# Side-chain replacements in a nanobody designed against a helix-turn-helix regulator

The target was a bacterial helix-turn-helix transcriptional regulator, possibly a single domain of a larger protein. The binding site covered several short helical stretches and a connecting loop, with a mixture of charged, polar and hydrophobic side chains.

Target sequence: MHRHYTTFGQRIRTLRIAKGYTLREFARLLDVSPTYISQIEQDRSNPPAEERIVRMSELFGLDADELLAHAGRVADDLPAIIRREPRALATFLRTANGLSADAITRLTQQAQDLQHERDSNDHDDPGCPLPGQETD

The binder was a nanobody (VHH) of 118 residues, numbered sequentially here and not by an antibody scheme.

Starting nanobody: QVQLVESGGGLVQAGGSLRLSCAASGSTSSIDSMGWYRQAPGKERELVAAIILTTGSTYYADSVKGRFTISRDNAKNTVYLQMNSLKPEDTAVYYCAAESEDDDNDYWGQGTQVTVSS

The predicted pose of the binder on its target:
């Protein structure tokens, strides 16, 4: 009954070593102490705040959302996006739960296509004599 | 607490091979990873290869993949770097490094020169 999983600290250590950063170099690049990095890597400290995790992802050449997810977090802008259409987006996310990465990519493309279609259609509004209005 | 001694460097013609050794002594039970770095004159030090001693996982710089192999001696606290198909661009001082989880410190050897002539 043993479950094997990688903690945030274990992941950071693996990524750091793979990129060739020593403990002291990595700490310097993040403007923290080597002891603090060691405590994170040993799971003796909680994952750092989002800004530092984003900086770590830049140093590793990784997507920040992936590293944030490993810390049990989502990017700070996502809750506000969900709150713009809370029922529809919550339903969408619950419905999409469990789809493959390929399926999610296809849905993302469909959303992009709808965004482009909406942008193209905003130019025709006959009968509305508005002052010049810039794009959003 | 940890001493690292490199050996195996020298002069070799392009296409040749060398094997570097790094022996660790002292408080070695706390060492969790070891690796090889290199630095050419006027350039930044770069990772060549690393091994996590507890899992055996290995990592390589893209510039050496397929040509270099890091390994460990299970009976000794020694890691090796087998360097094959050497190129003039591999010329550098090669340093062994180890990390200890007990004292949050990086340990370094004195370095060994590798020179690849064309």
């Amino acid at each position: 009954m043993h479950r094997h999983y990688t903690t945030f600290g274990q992941r950071i250590r693996t990524l750091r070593i793979a990129k060739g950063y020593t403990l002291r170099e990595f700490a310097r690049l993040l403007d923290v102490s080597p002891t603090y990095i060691s405590q994170i890597e040993q799971d003796r400290s909680n994952p750092p705040a989002e800004e530092r995790i984003v900086r770590m992802s830049e140093l590793f050449g990784l997507d920040a959302d992936e590293l944030l997810a490993h810390a049990g977090r989502v990017a700070d802008d996502l809750p506000a996006i969900i709150r713009r259409e809370p029922r529809a987006l919550a339903t969408f996310l619950r419905t999409a739960n469990g789809l493959s990465a390929d399926a999610i990519t296809r849905l993302t493309q469909q959303a992009q296509d709808l965004q482009h279609e909406r942008d193209s259609n905003d130019h025709d509004d006959p009968g509305c004599p508005l002052p010049g209005q810039e794009t959003d | 607490q940890v001493q690292l001694v490199e050996s195996g460097g020298g002069l070799v013609q392009a296409g040749g091979s060398l094997r570097l050794s790094c022996a660790a002594s002292g408080s070695t039970s706390s060492i969790d990873s070891m690796g090889w770095y290199r630095q050419a004159p006027g350039k930044e030090r770069e990772l060549v290869a690393a091994i996590i001693l507890t899992t055996g996982s290995t990592y390589y710089a893209d510039s050496v993949k397929g040509r270099f192999t890091i390994s460990r001696d299970n009976a000794k606290n020694t890691v090796y770097l087998q360097m094959n198909s050497l190129k003039p661009e591999d010329t550098a001082v090669y340093y062994c490094a180890a990390e200890s989880e007990d004292d949050d410190n990086d340990y370094w050897g004195q370095g060994t020169q590798v020179t690849v002539s064309s």

Nothing was measured: all structures were computed, and each effect came from comparing how favorably the predicted interfaces were rated. Every step made one or two replacements in the best design so far, called the template.

## The CDR3 loop and nearby CDR2 positions

The first step combined p.Glu101Leu and p.Asp102Glu in CDR3. Binder Glu101 had only grazed target Gln42, and Asp102 had made no lasting contact. The modelled interface improved, and this design became the template.

Leu101 packed against target Arg13, Leu23, Ser38 and Gln42, while its backbone hydrogen-bonded to the last two. Glu102 formed a salt bridge with target Arg44. Elsewhere, binder Asp32 lost its salt bridge to Arg13, Asp104 its packing on Ser38, and Asp106 its hydrogen bond to Thr22. Leucine plausibly suited a patch formed by Leu23 and the carbon stems of polar side chains, but the two replacements came together, so neither could take sole credit.

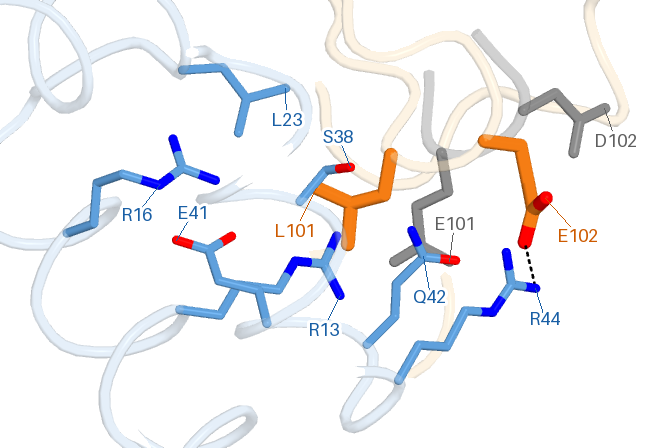
The replacements p.Glu101Leu and p.Asp102Glu, with old side chains in gray, new ones in orange, and target Arg13, Arg16, Leu23, Ser38, Glu41, Gln42 and Arg44 in blue. Only one of the repeated predictions is pictured each time, with dashes for its possible hydrogen bonds; the discussion ignores those that don't recur across predictions.

In CDR2, p.Ala50Val enlarged a side chain that had just brushed target Ile17. The replacement was predicted to be deleterious and was not kept. Val50 did pack against Ile17, so the contacts did not explain the result. One possibility was that a branched side chain fitted poorly in the available space.

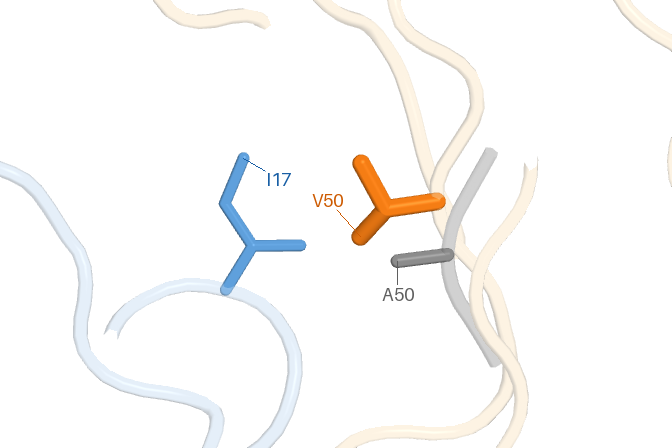
Binder p.Ala50Val beside target Ile17.

Back in CDR3, p.Glu102Leu replaced the glutamate that paired with target Arg44. The modelled interface deteriorated, and Glu102 stayed. Leu102 found no stable partner, and neighboring Leu101 lost its packing on Arg13 and both its packing and backbone hydrogen bond with Ser38. Binder Asp32 regained its salt bridge to Arg13, and Asp106 gained hydrogen bonds to Thr22 and the Leu23 backbone, but these did not compensate. The glutamate may have helped hold the loop where Leu101 could settle against the target.

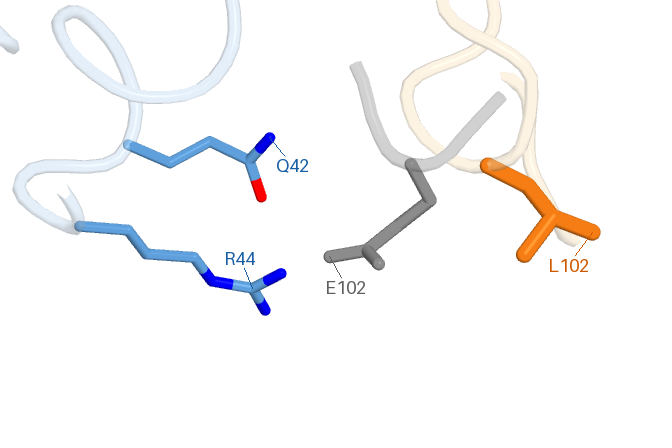
Binder p.Glu102Leu with target Gln42 and Arg44.

The next step, p.Ser100Val, altered a CDR3 serine that lay at the very edge of contact with target Leu23. It was predicted to be deleterious, leaving the template as it was. Val100 made no consistent target contact, and Leu101 no longer packed on Arg13. Valine branches close to the backbone and restricts its conformation, which may have shifted the loop.

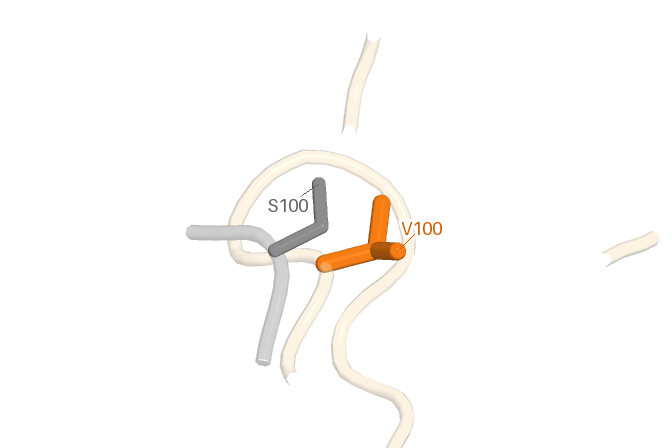
Binder p.Ser100Val, with no target residue close enough to be drawn.

With p.Thr54Tyr, an aromatic ring took the place of a CDR2 threonine that had only skimmed target Arg13. The modelled interface deteriorated, so Thr54 was retained. Tyrosine can stack against arginine, but Tyr54 established no regular contact with the target. The added bulk brought no visible gain, though the contacts gave no clear reason for the decline.

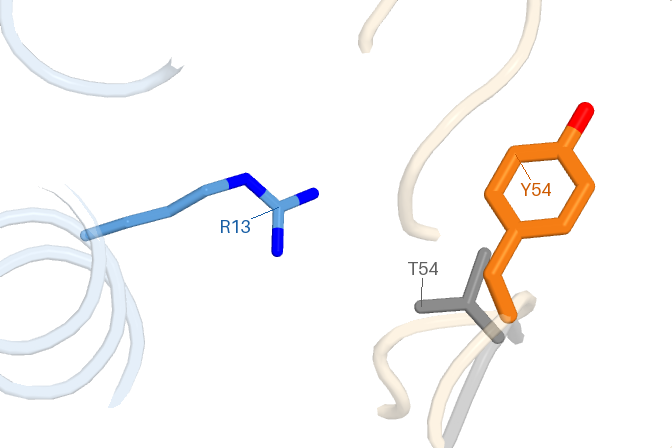
Binder p.Thr54Tyr near target Arg13.

The following step paired p.Leu101Arg with p.Asp104Trp. Binder Leu101 had packed on target Arg13, Leu23, Ser38 and Gln42, with backbone hydrogen bonds to Ser38 and Gln42. Asp104 had hydrogen-bonded to Thr35 and Ser38 and rested against Thr35. Together the replacements were predicted to be deleterious, and neither was carried forward.

Arg101 kept only the packing on Gln42, whereas Trp104 spread across Leu23, Pro34, Thr35 and Ser38. Binder Asp32 recovered its salt bridge to Arg13 and Tyr59 gained a hydrogen bond to Thr14, but framework Tyr37 lost its hydrogen bond to the target Gly20 backbone. A positive charge near target Arg13 could have been unfavorable, or the tryptophan could have displaced the loop. The pair did not separate these explanations.

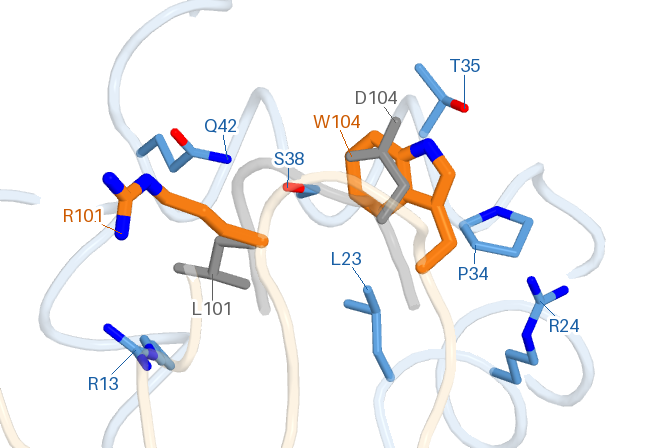
Binder p.Leu101Arg and p.Asp104Trp among target Arg13, Leu23, Arg24, Pro34, Thr35, Ser38 and Gln42.

## The helix around target Ile17

Another double step introduced p.Ser33Met in CDR1 and p.Tyr59Arg in CDR2. Binder Ser33 had made glancing contact with target Arg13 and Ile17, while Tyr59 had lain across Thr14, Ile17 and Ala18. The modelled interface deteriorated sharply, and the template stood. No reliable pose emerged, so new contacts could not be read. Losing the ring from a largely nonpolar helix face was a plausible cause, as was crowding by methionine, but the blame could not be divided.

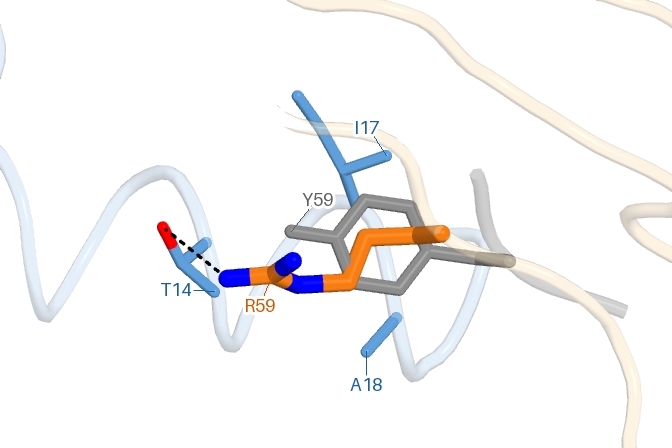
Binder p.Tyr59Arg with target Thr14, Ile17 and Ala18.

Binder Ile52, also in CDR2, had packed against target Ile17 before the replacement p.Ile52Asp. This was predicted to be strongly deleterious and was discarded. The nanobody could no longer be placed on the target with confidence. Aspartate probably removed a hydrophobic contact while putting a charge where it would have to shed water without a good partner. Having target Arg13 in the neighborhood was apparently not enough to offset that cost.

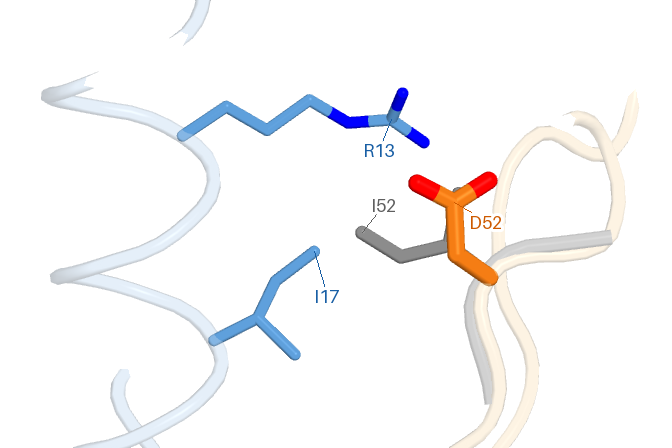
Binder p.Ile52Asp laid onto the template's pose, with target Arg13 and Ile17.

A single replacement, p.Tyr59Asn, then changed the tyrosine covering target Thr14, Ile17 and Ala18. The modelled interface deteriorated, and the template kept Tyr59. Asn59 reached only Ala18, and a new salt bridge between binder Glu99 and target Arg13 did not make up the difference. A broad ring can span neighboring turns of a helix, which a short amide presumably could not do.

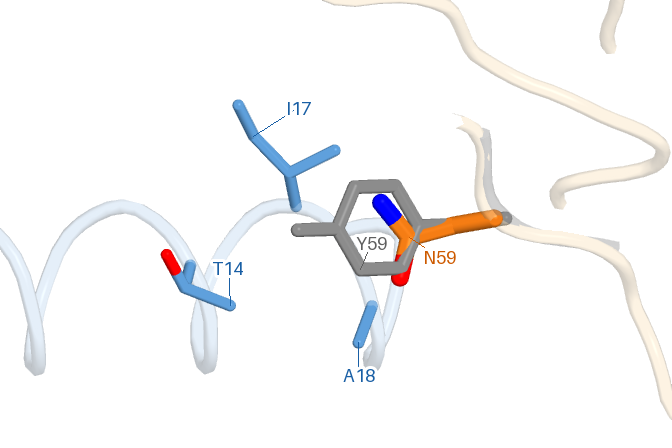
Binder p.Tyr59Asn against target Thr14, Ile17 and Ala18.

## The target segment from Thr22 to Arg24

In CDR3, p.Asp106Glu lengthened an acidic side chain by one methylene group. Binder Asp106 had packed on target Thr22 and formed a salt bridge with Arg24. The replacement was predicted to be beneficial, and Glu106 entered the template.

The glutamate hydrogen-bonded to Thr22 and to the backbone of Leu23 and Arg24, and it packed against both Thr22 and Arg24. Backbone NH groups at the start of a helix lack partners within that helix, making them good sites for a carboxylate. The extra reach probably let Glu106 engage such a site more fully.

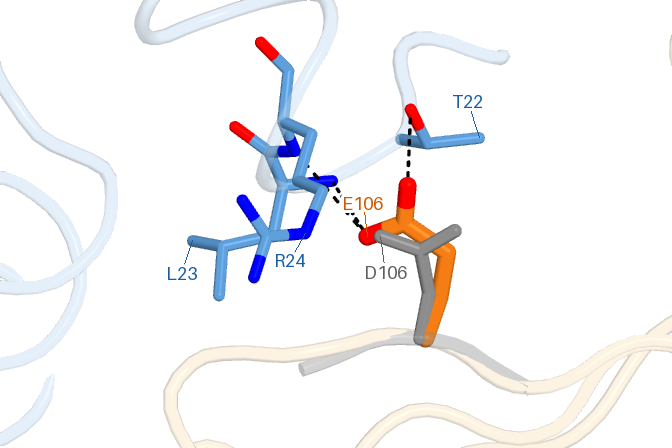
Binder p.Asp106Glu with target Thr22, Leu23 and Arg24.

Next came p.Glu99Tyr. Binder Glu99 had formed a salt bridge with target Arg16, hydrogen-bonded to the Leu23 backbone and packed on Leu23, although it also sat near the like charge of target Glu41. The modelled interface deteriorated severely, so the replacement was dropped. There was no trustworthy pose to inspect. Any relief from repulsion by Glu41 was probably outweighed by losing a carboxylate that served both Arg16 and the backbone, and the ring may also have been too large.

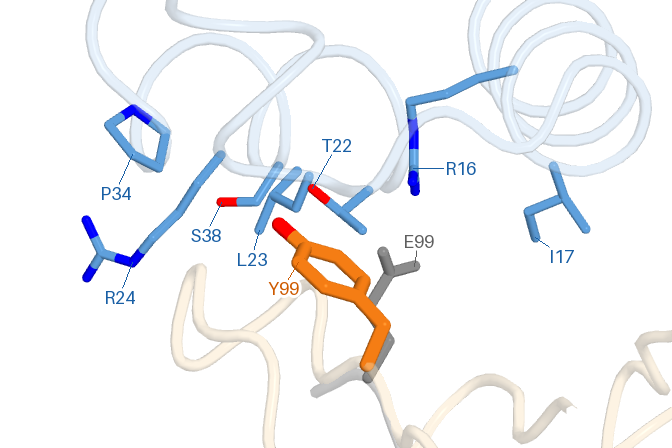
Binder p.Glu99Tyr laid onto the template's pose, with target Arg16, Ile17, Thr22, Leu23, Arg24, Pro34 and Ser38.

The step combining p.Glu102Asn and p.Glu106Tyr removed two negative charges from CDR3. In this template, binder Glu102 only grazed target Gln42, while Glu106 packed on Thr22 and Arg24 and hydrogen-bonded to Thr22 and the backbone of Leu23 and Arg24. The pair was predicted to be highly deleterious, and both glutamates stayed. The binding orientation became uncertain. Glu106 had more contacts to lose, making its replacement the likelier cause, but neither change was tested alone.

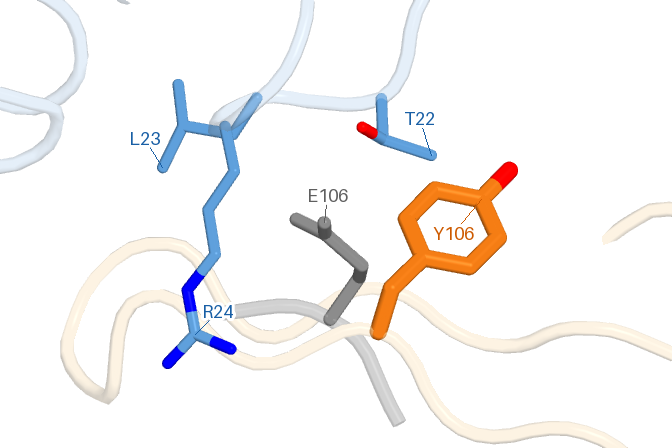
Binder p.Glu106Tyr with target Thr22, Leu23 and Arg24.

With p.Glu99Asn, a shorter, neutral amide replaced the glutamate that linked target Arg16 and Leu23. The modelled interface deteriorated greatly, and Glu99 remained. Again, no dependable pose was found. Since both a large and a small neutral residue had failed here, excess bulk could not be the whole explanation. The position more likely needed glutamate's charge, its reach, or both.

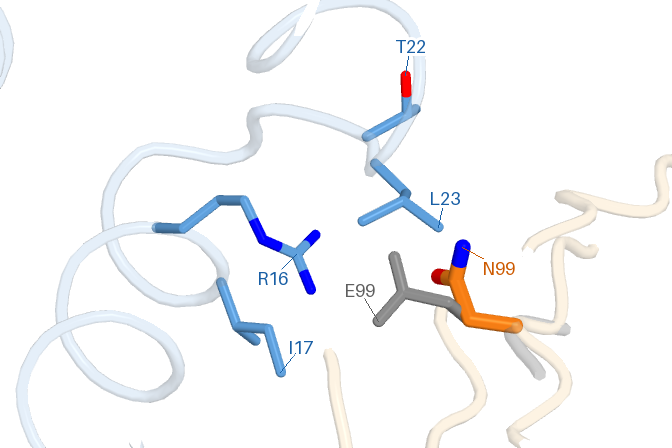
Binder p.Glu99Asn laid onto the template's pose, with target Arg16, Ile17, Thr22 and Leu23.

## The rim of the site

In CDR3, p.Asp104Ala cut back to a methyl group a side chain that had hydrogen-bonded to target Thr35 and Ser38 and packed on Thr35. The modelled interface improved, and this variant became the template.

Ala104 gave up those hydrogen bonds and nestled against Pro34 and Thr35. The aspartate's bonds to neutral hydroxyl groups may not have repaid the cost of partly burying its charge, whereas a methyl group could sit close to the proline cheaply. Tryptophan had also reached Pro34, but only in a variant carrying Arg101, so the effect of size here remained unsettled.

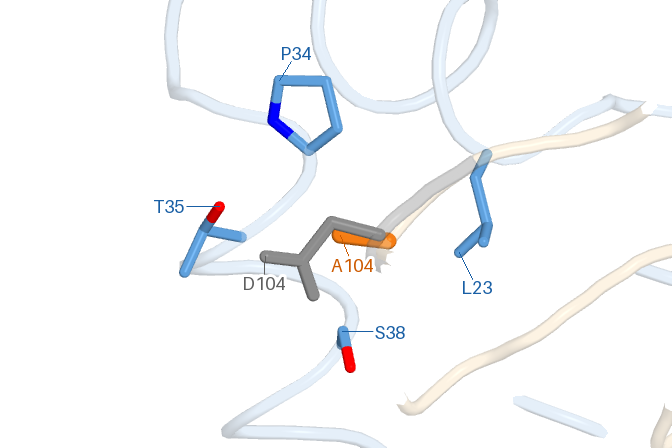
Binder p.Asp104Ala with target Leu23, Pro34, Thr35 and Ser38.

In CDR1, p.Ser33Trp put a large ring in place of the serine that lightly touched target Arg13 and Ile17. The prediction was deleterious, and Ser33 was kept. Trp33 packed on Ile17, but binder Ile52 lost its own contact with that residue, and the Asp32 backbone lost a hydrogen bond to Arg13. The tryptophan seemed to compete with its neighbors for the same surface. That would also fit the earlier result with Met33, although that variant had carried a second replacement.

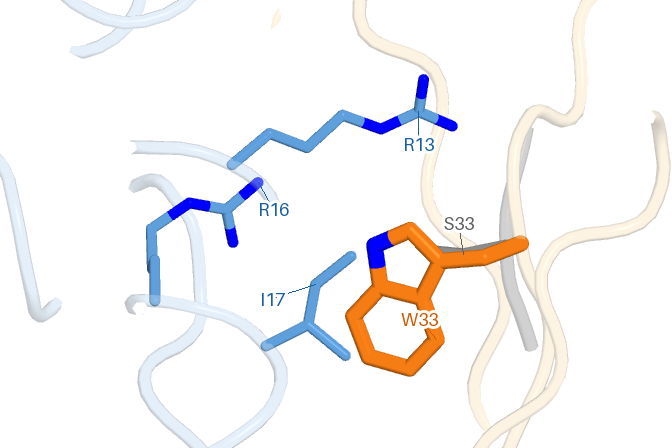
Binder p.Ser33Trp with target Arg13, Arg16 and Ile17.

The replacement p.Asn105Ser shortened a CDR3 residue that had hydrogen-bonded to target Arg24. It was predicted to be neutral, and the template retained Asn105. Ser105 merely brushed Leu23, and Glu106 lost its hydrogen bonds to the backbone of Leu23 and Arg24. The contacts did not explain why these losses cost so little, a reason to be cautious about crediting any single modelled hydrogen bond.

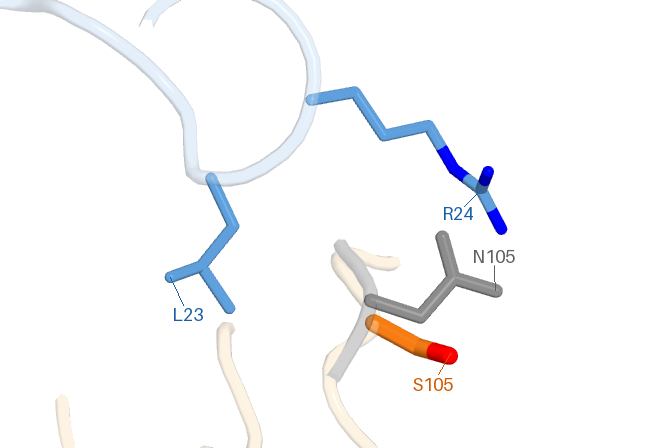
Binder p.Asn105Ser with target Leu23 and Arg24.

## The interface as a whole

The best design carried p.Glu101Leu, p.Asp102Glu, p.Asp104Ala and p.Asp106Glu, all in CDR3. Its modelled interface was greatly improved over the start, although it was predicted with only moderate confidence, and real binding remained unknown.

Final nanobody: QVQLVESGGGLVQAGGSLRLSCAASGSTSSIDSMGWYRQAPGKERELVAAIILTTGSTYYADSVKGRFTISRDNAKNTVYLQMNSLKPEDTAVYYCAAESLEDANEYWGQGTQVTVSS

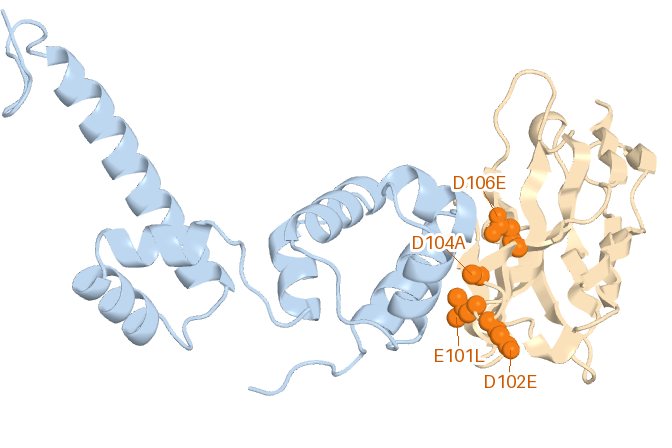
The whole final complex, with the target in pale blue, the binder in pale orange, and side chains that differ from the start as orange spheres.

The predictions favored glutamates at binder positions 99 and 106, the first engaging target Arg16 and Leu23 and the second lying along Thr22 to Arg24. They favored hydrophobic cover of the Ile17 helix by binder Ile52 and Tyr59. In CDR3, the preferred design had Leu101 against target Arg13, Leu23, Ser38 and Gln42, and a small, nonpolar Ala104 against Pro34 and Thr35. Glutamate was preferred to leucine at 102, although its salt bridge did not persist, and position 105 tolerated either asparagine or serine.

The framework also contributed in the model, though it was never varied. Binder Tyr37 and Leu47 met target Gly20, Arg45 paired with Glu25, and Trp108 rested on Thr22.

The predictions argued against neutral residues at binder position 99, an acid at 52, loss of the ring at 59, and added bulk at 33, 50, 54 or 100. Overall, they favored long acidic side chains where the target offered arginines and free backbone groups, with closely fitting nonpolar side chains over its hydrophobic patches.